Target, a DUF1330 domain-containing protein from Mycolicibacterium: MNGERPDLEALSRLPADRPVVMVNLMKFTAQGRDGYQRYVDEATPHLKRIGARVRYAGDRRESVLGSDVWWDAIMVVEYPSPQAFIDMVTDPGYRDAHRLRNDALERHELIATTAWS

Starting nanobody (VHH): QVQLQESGGGLVQAGGSLRLSCAASGTFDVFLYMGWYRQAPGKEREFVAAIKLLGRTDYADSVKGRFTISRDNAKNTVYLQMNSLKPEDTAVYYCAVEAFTGDRLGGPAYWGQGTQVTVSS

A model of the two together, with the target as the first chain:
Amino acid sequence: MNGERPDLEALSRLPADRPVVMVNLMKFTAQGRDGYQRYVDEATPHLKRIGARVRYAGDRRESVLGSDVWWDAIMVVEYPSPQAFIDMVTDPGYRDAHRLRNDALERHELIATTAWS
Amino acid sequence: QVQLQESGGGLVQAGGSLRLSCAASGTFDVFLYMGWYRQAPGKEREFVAAIKLLGRTDYADSVKGRFTISRDNAKNTVYLQMNSLKPEDTAVYYCAVEAFTGDRLGGPAYWGQGTQVTVSS
């Protein structure tokens, strides 16, 4: 449960009137990149409808400082509010995209952040 | 908001090769889709090739095995390597992108002005 579905109560503790930037840390299954592209295709209409933006997406390359990390890729997505994210993930129409995402990932974390400025 | 600049077109003999480039600039974060379309005189614009966010590529049947799309995300540039060119590849080639800065839900949101490719026998 905790690793597969967003903690909606944690989101309710964020400032309701400010954007939330979600940091997605992802380790793909062996065929997971193709599956994740299918997730992106399915999720894009939902992201656009609620006004979300993918601000950054990239592969892990080198650990320049500190220890190695477990994740293969990072995706940073800005949502206009915590409620916008909740609306997307609770929409029954998003269910197929959510399943595609889960199937593509061996391990993942989704961390809510707010900008310093 | 997004400006696209194509380059690399020109005149080439049948069997030859060209490499098209499309550099994107302006206000944007991440492209969902970058691709190429073409339009021959008197014909409708047709899909050629696309590369999606995670690198999946799609090609029109007429160019499979001859054309290769690739990108350099650090330069916000997409490339189309065109090999074994035929006279029927003659067209204006347009770069197109989909980004979150537009309000469209499907298809490319931004288009370049096009670059001419002419393949002579």

The site combines a helical stretch of the target, from Arg33 to Lys48, with strand residues Phe28, Arg53 to Ala57, and Met75. All structures and outcomes here are model predictions, untested by experiment. Numbering runs sequentially along each chain, without an antibody scheme, and swaps always refer to the binder. Each variant is compared with the baseline, the best design so far. The first baseline is the starting nanobody, which has no reliably modelled placement on the target.

## Variant 1: positions 29, 56, 100

With Asp29→Ala, Arg56→Thr and Phe100→Trp, one in each CDR loop, predicted binding is weaker. Neither design docks convincingly, so contacts cannot explain the difference.

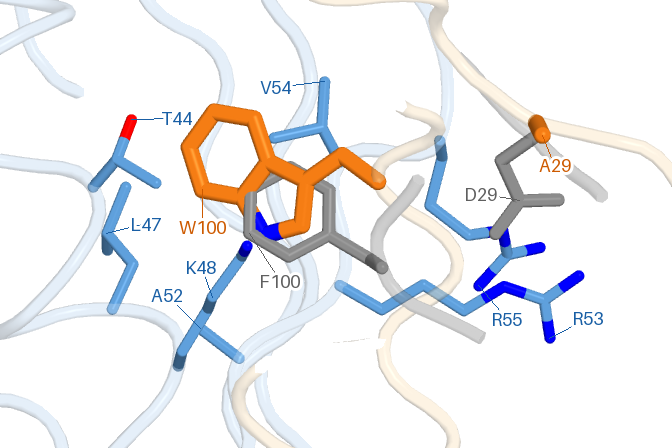
Phe100→Trp and Asp29→Ala near target Leu47 and Arg53 to Arg55, with old side chains gray, new ones orange and target residues blue. The close-ups each come from a single predicted structure, whose polar contacts are dashed; the text goes by what most predictions agree on, which may be fewer bonds.

## Variant 2: positions 52, 56, 100, 105

Lys52→Tyr, Arg56→Thr, Phe100→Trp and Leu105→Gly are predicted to improve binding, and become the baseline. A credible pose appears. In CDR2, Tyr52 lies against target Gln37 and Thr56 hydrogen-bonds to target Asp34. In CDR3, Trp100 spreads its large ring across target Thr44, Leu47, Lys48, Arg53 and Val54, while Gly105 grazes target Lys48. Thr56 and Trp100 were also in variant 1, so they alone do not guarantee docking.

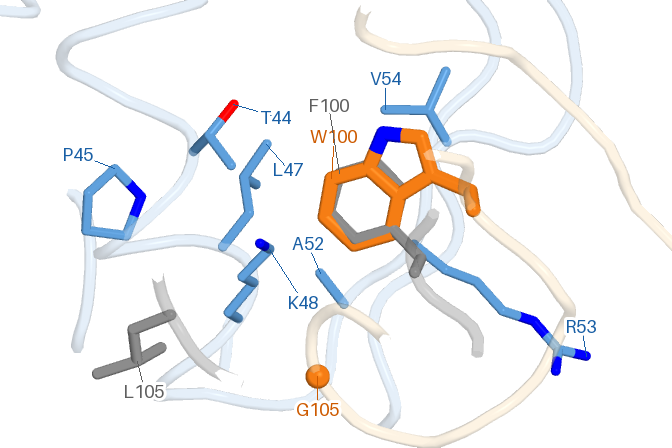
Phe100→Trp and Leu105→Gly beside target Thr44, Leu47, Lys48, Arg53 and Val54.

## Variant 3: positions 29, 31, 107

Asp29→Ala, Phe31→Ile and Gly107→Leu are expected to help, and are carried forward. In CDR1, Ala29 still rests on target Arg55 but gives up aspartate's salt bridge, and position 31 has no lasting contact either way. Leu107 in CDR3 newly packs against target Lys48, whose long carbon stem suits a hydrophobic partner. That may contribute, although packing is lost elsewhere, at target Phe28, Val40 and Thr44.

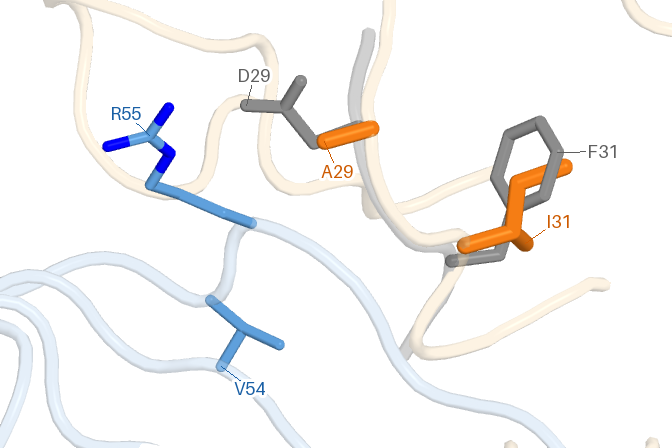
Asp29→Ala and Phe31→Ile with target Val54 and Arg55.

## Variant 4: positions 28, 101, 106

Phe28→Ile, Thr101→Glu and Gly106→Thr leave predicted binding essentially unchanged, and the baseline stays. None of the old residues holds the target, and of the new ones only Glu101 brushes it, at Arg53. Binder Ala29 and Val30 lose packing on target Arg55 and Ala57, respectively, without evident net cost.

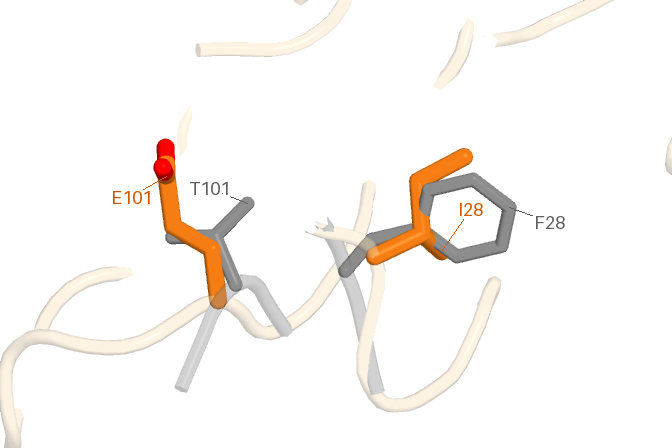
Thr101→Glu and Phe28→Ile, with no target residue near enough to draw.

## Variant 5: positions 58, 106, 108

Predicted binding is much weaker with Asp58→Ser, Gly106→Thr and Pro108→Ser. The pose becomes uncertain, yet none of these positions had a persistent target contact, so the interface offers no direct explanation.

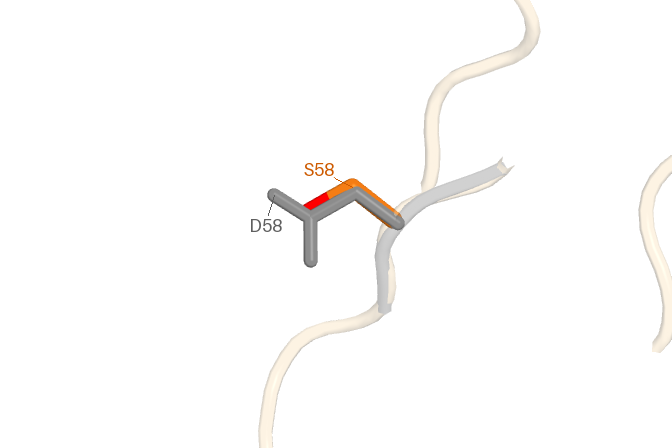
Asp58→Ser overlaid on the baseline pose, with no target residue within drawing range.

## Variant 6: positions 29, 30, 53, 107

Ala29→Gly, Val30→Leu, Leu53→Ser and Leu107→Phe are expected to hurt badly, and no dependable pose remains. In the baseline, Ala29 and Val30 cover the target strand from Val54 to Ala57, binder Leu53 makes a backbone hydrogen bond to target Gln37, and Leu107 meets target Lys48. Removing a methyl at 29 and lengthening 30 could spoil the strand fit, but any of the four might be responsible.

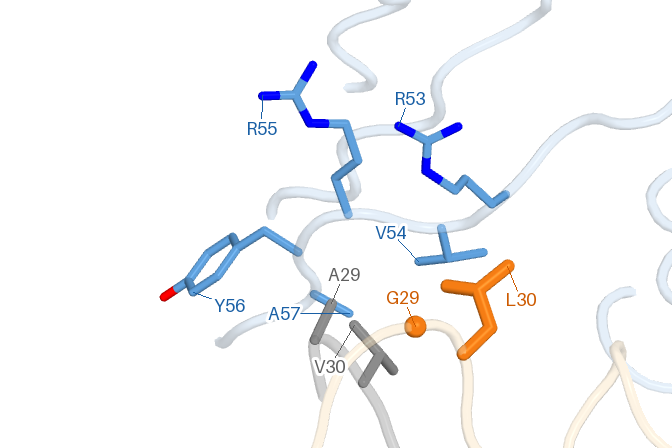
Val30→Leu and Ala29→Gly overlaid on the baseline pose, along target Arg53 to Ala57.

## Variant 7: positions 32, 100, 103

Leu32→Trp, Trp100→Tyr and Asp103→Tyr are predicted to impair binding severely. Docking is no longer reliable. Leu32 only skimmed target Val40 and Thr44, but Trp100 packed against target Leu47, Arg53 and Val54, and Asp103 held that arginine by a salt bridge and a backbone hydrogen bond. A smaller ring, a lost charge or crowding at 32 could each matter.

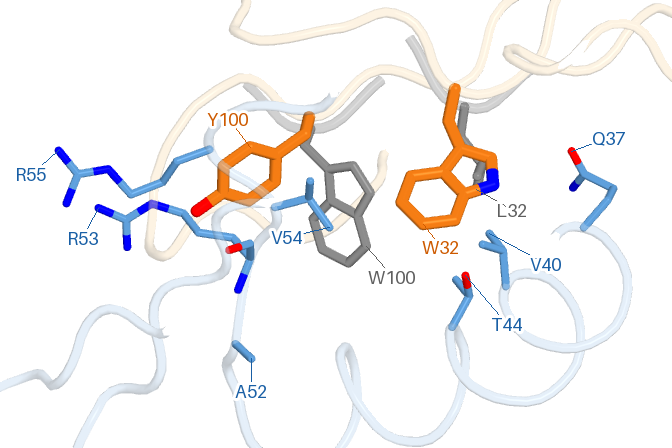
Trp100→Tyr and Leu32→Trp overlaid on the baseline pose, near target Val40, Thr44, Arg53 and Val54.

## Variant 8: positions 58, 108

Asp58→Ser and Pro108→Ser make predicted binding far weaker. Neither position engages the target steadily, before or after. This pair is enough for a large loss without the Thr106 of variant 5. The cause may be indirect: proline restricts the backbone, and serine could loosen CDR3, although Asp58 may matter as much.

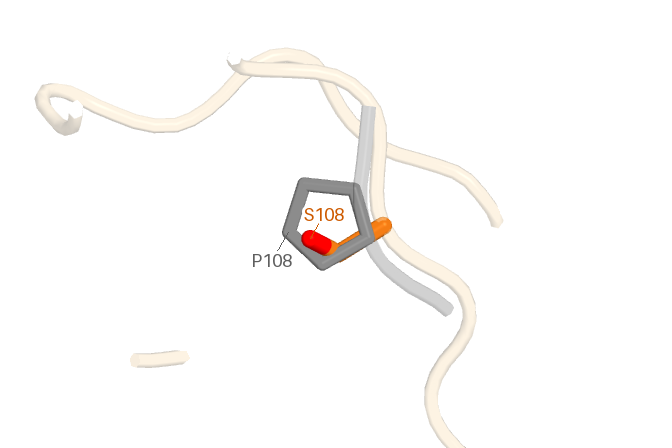
Pro108→Ser, with no target residue close enough to show.

## Variant 9: positions 30, 102, 107

Val30→Trp, Gly102→Gln and Leu107→Trp give much weaker predicted binding, with no settled pose. Each adds bulk at an existing contact: Val30 against the target strand, Gly102 at its backbone hydrogen bond to target Arg53, and Leu107 against target Lys48. Overcrowding is a plausible cause.

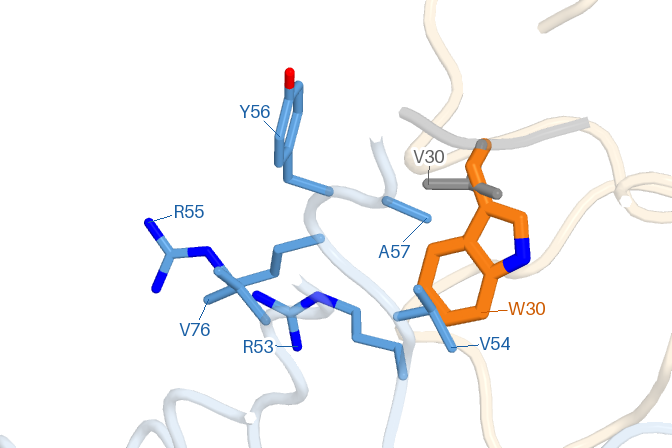
Val30→Trp overlaid on the baseline pose, beside target Arg53 to Ala57 and Val76.

## Variant 10: positions 53, 100, 107

A large loss in predicted binding follows Leu53→Val, Trp100→Val and Leu107→Ile. The model cannot place this variant with confidence. All three remain hydrophobic, so shape probably matters. Valine cannot cover the surface tryptophan did, and all the new side chains branch close to the backbone, which might disturb the contacts with target Gln37 and Lys48.

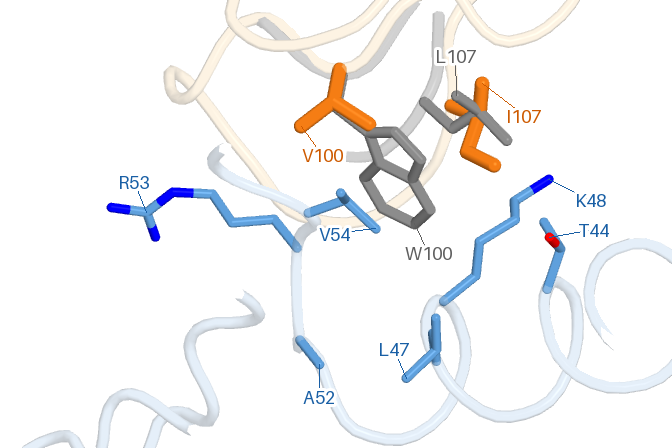
Trp100→Val and Leu107→Ile overlaid on the baseline pose, near target Leu47, Lys48, Arg53 and Val54.

## Variant 11: positions 32, 101

Predicted binding is stronger with Leu32→Gln and Thr101→Glu, and both enter the baseline. In CDR1, leucine's glancing contact gives way to a hydrogen bond from Gln32 to target Thr44, whose hydroxyl suits an amide partner. Glu101 only brushes target Arg53, as in the neutral variant 4, making Gln32 the likelier contributor. Binder Leu54 also regains target Phe28, while Val30 loses target Ala57.

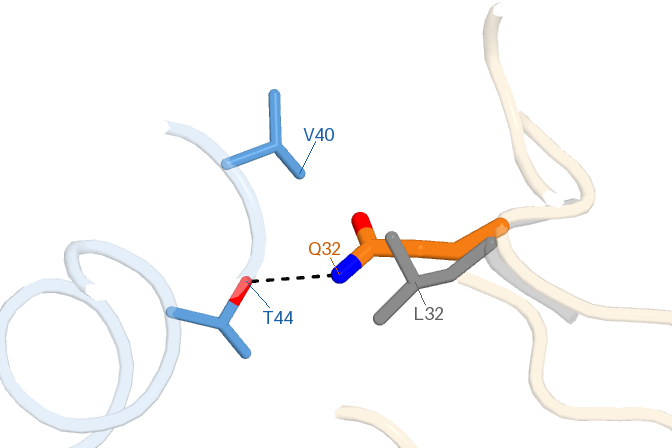
Leu32→Gln beside target Val40 and Thr44.

## Variant 12: positions 54, 102, 107

Leu54→Lys, Gly102→Ala and Leu107→Phe are expected to hurt greatly, and the pose is lost. Binder Leu54 had nestled against target Phe28, Tyr36 and Gln37, with a backbone hydrogen bond to the last. Lysine would bring a charge into this largely aromatic patch, a likely penalty, though the other swaps also alter contacts, at target Arg53 and Lys48.

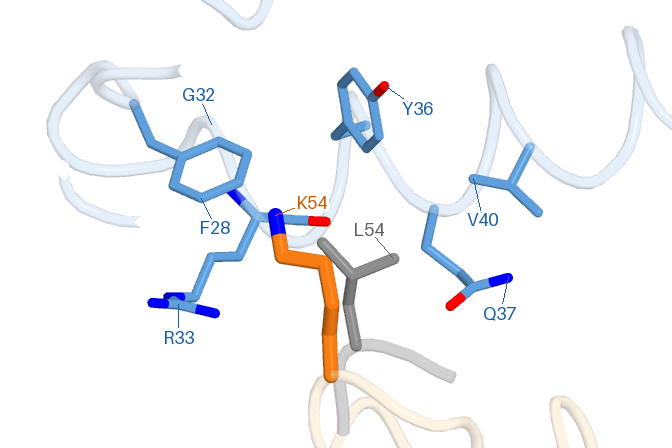
Leu54→Lys overlaid on the baseline pose, among target Phe28, Arg33, Tyr36, Gln37 and Val40.

## Variant 13: positions 101, 102, 104

Glu101→Gln, Gly102→Ser and Arg104→Asp, all in CDR3, are predicted to improve binding and are kept. Arg104 had grazed target Arg53, placing like charges together, whereas Asp104 forms a salt bridge with it. This is an appealing explanation, but not an isolated one: the backbone hydrogen bond at 102 also moves from target Arg53 to Arg55. Position 101 stays marginal, and Leu107 loses its packing on target Lys48.

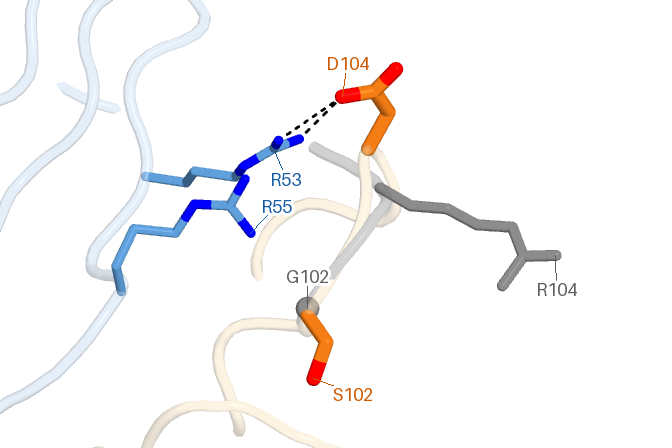
Gly102→Ser and Arg104→Asp with target Arg53 and Arg55.

## Variant 14: positions 53, 101

With Leu53→Asn and Gln101→Pro, predicted binding is far weaker and the placement doubtful. Binder Leu53 bonded to target Gln37 through the backbone, so its side chain may help position CDR2. Gln101 hardly met the target, but proline there could distort the neighbouring CDR3 contacts.

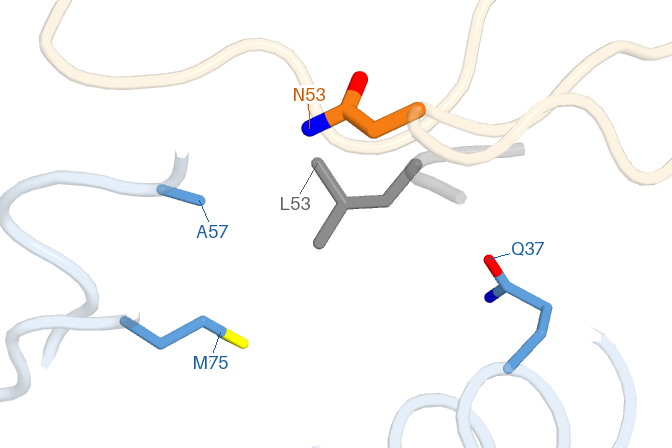
Leu53→Asn overlaid on the baseline pose, near target Gln37, Ala57 and Met75.

## Variant 15: positions 52, 56, 101

Tyr52→Arg, Thr56→Ser and Gln101→Asp are predicted to impair binding. Arg52 keeps the packing on target Gln37 and adds a salt bridge to target Asp41. Ser56 also keeps Gln37 but loses the hydrogen bond to target Asp34, perhaps because it is less constrained than threonine. Asp101 remains peripheral. A new salt bridge does not ensure a net gain.

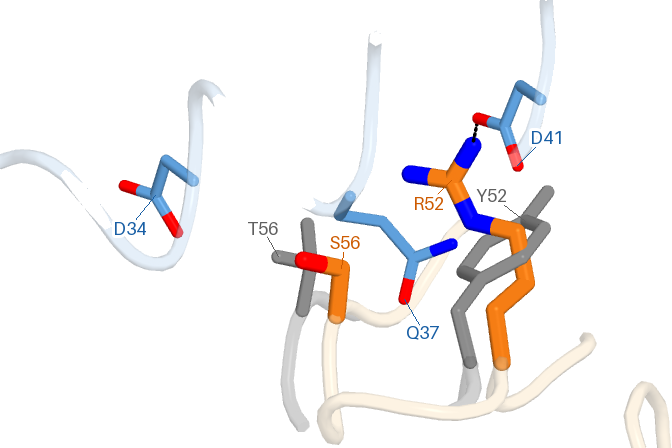
Tyr52→Arg and Thr56→Ser with target Asp34, Gln37 and Asp41.

## Variant 16: positions 29, 30, 53, 107

Ala29→Thr, Val30→Pro, Leu53→Met and Leu107→Arg are expected to hurt sharply, leaving no trustworthy pose. Threonine and proline may reshape CDR1 where it meets target Val54 to Tyr56. Methionine alters the residue bonded to target Gln37, and Arg107 could repel target Lys48, which leucine only skimmed.

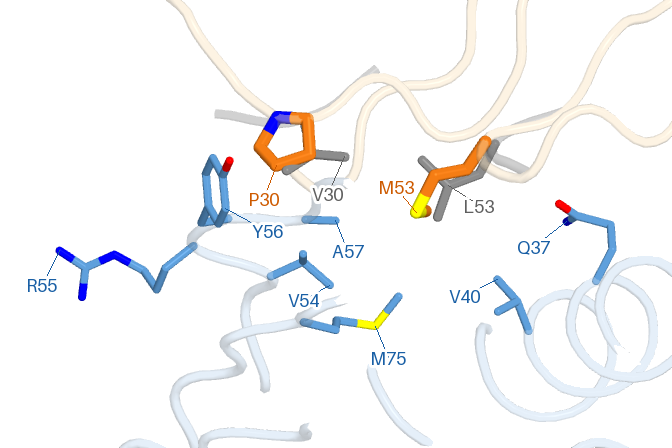
Val30→Pro and Leu53→Met near target Gln37, Val40, Val54 to Ala57 and Met75.

## What the target wants

The best design is variant 13, with a confidently modelled interface and far stronger predicted binding than the start: QVQLQESGGGLVQAGGSLRLSCAASGTFAVIQYMGWYRQAPGKEREFVAAIYLLGTTDYADSVKGRFTISRDNAKNTVYLQMNSLKPEDTAVYYCAVEAWQSDDGGLPAYWGQGTQVTVSS

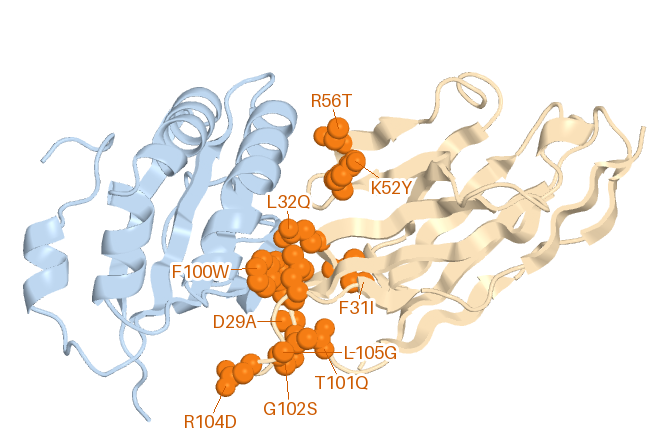
The final complex, with the target pale blue, the binder pale orange and side chains that differ from the start as orange spheres.

The predictions favor contacts from all three loops. CDR1 suits compact, nonpolar Ala29 and Val30 against the target strand, and a hydrogen-bonding Gln32 toward target Thr44. CDR2 gathers around target Gln37 with aromatic Tyr52, Leu53, hydrophobic Leu54 against target Phe28 and Tyr36, and the Thr56 hydroxyl reaching target Asp34. CDR3 suits a broad Trp100 over target Leu47, Arg53 and Val54, a small Ser102 backbone-bonded to target Arg55, and acidic Asp103 and Asp104 beside target Arg53.

The predictions disfavor enlarging binder Val30, shrinking Trp100, putting a charge at 54, replacing Leu53 or Leu107, and changing Asp58 and Pro108 together to serine. Since swaps always came in groups, these cautions apply most firmly to the combinations tried.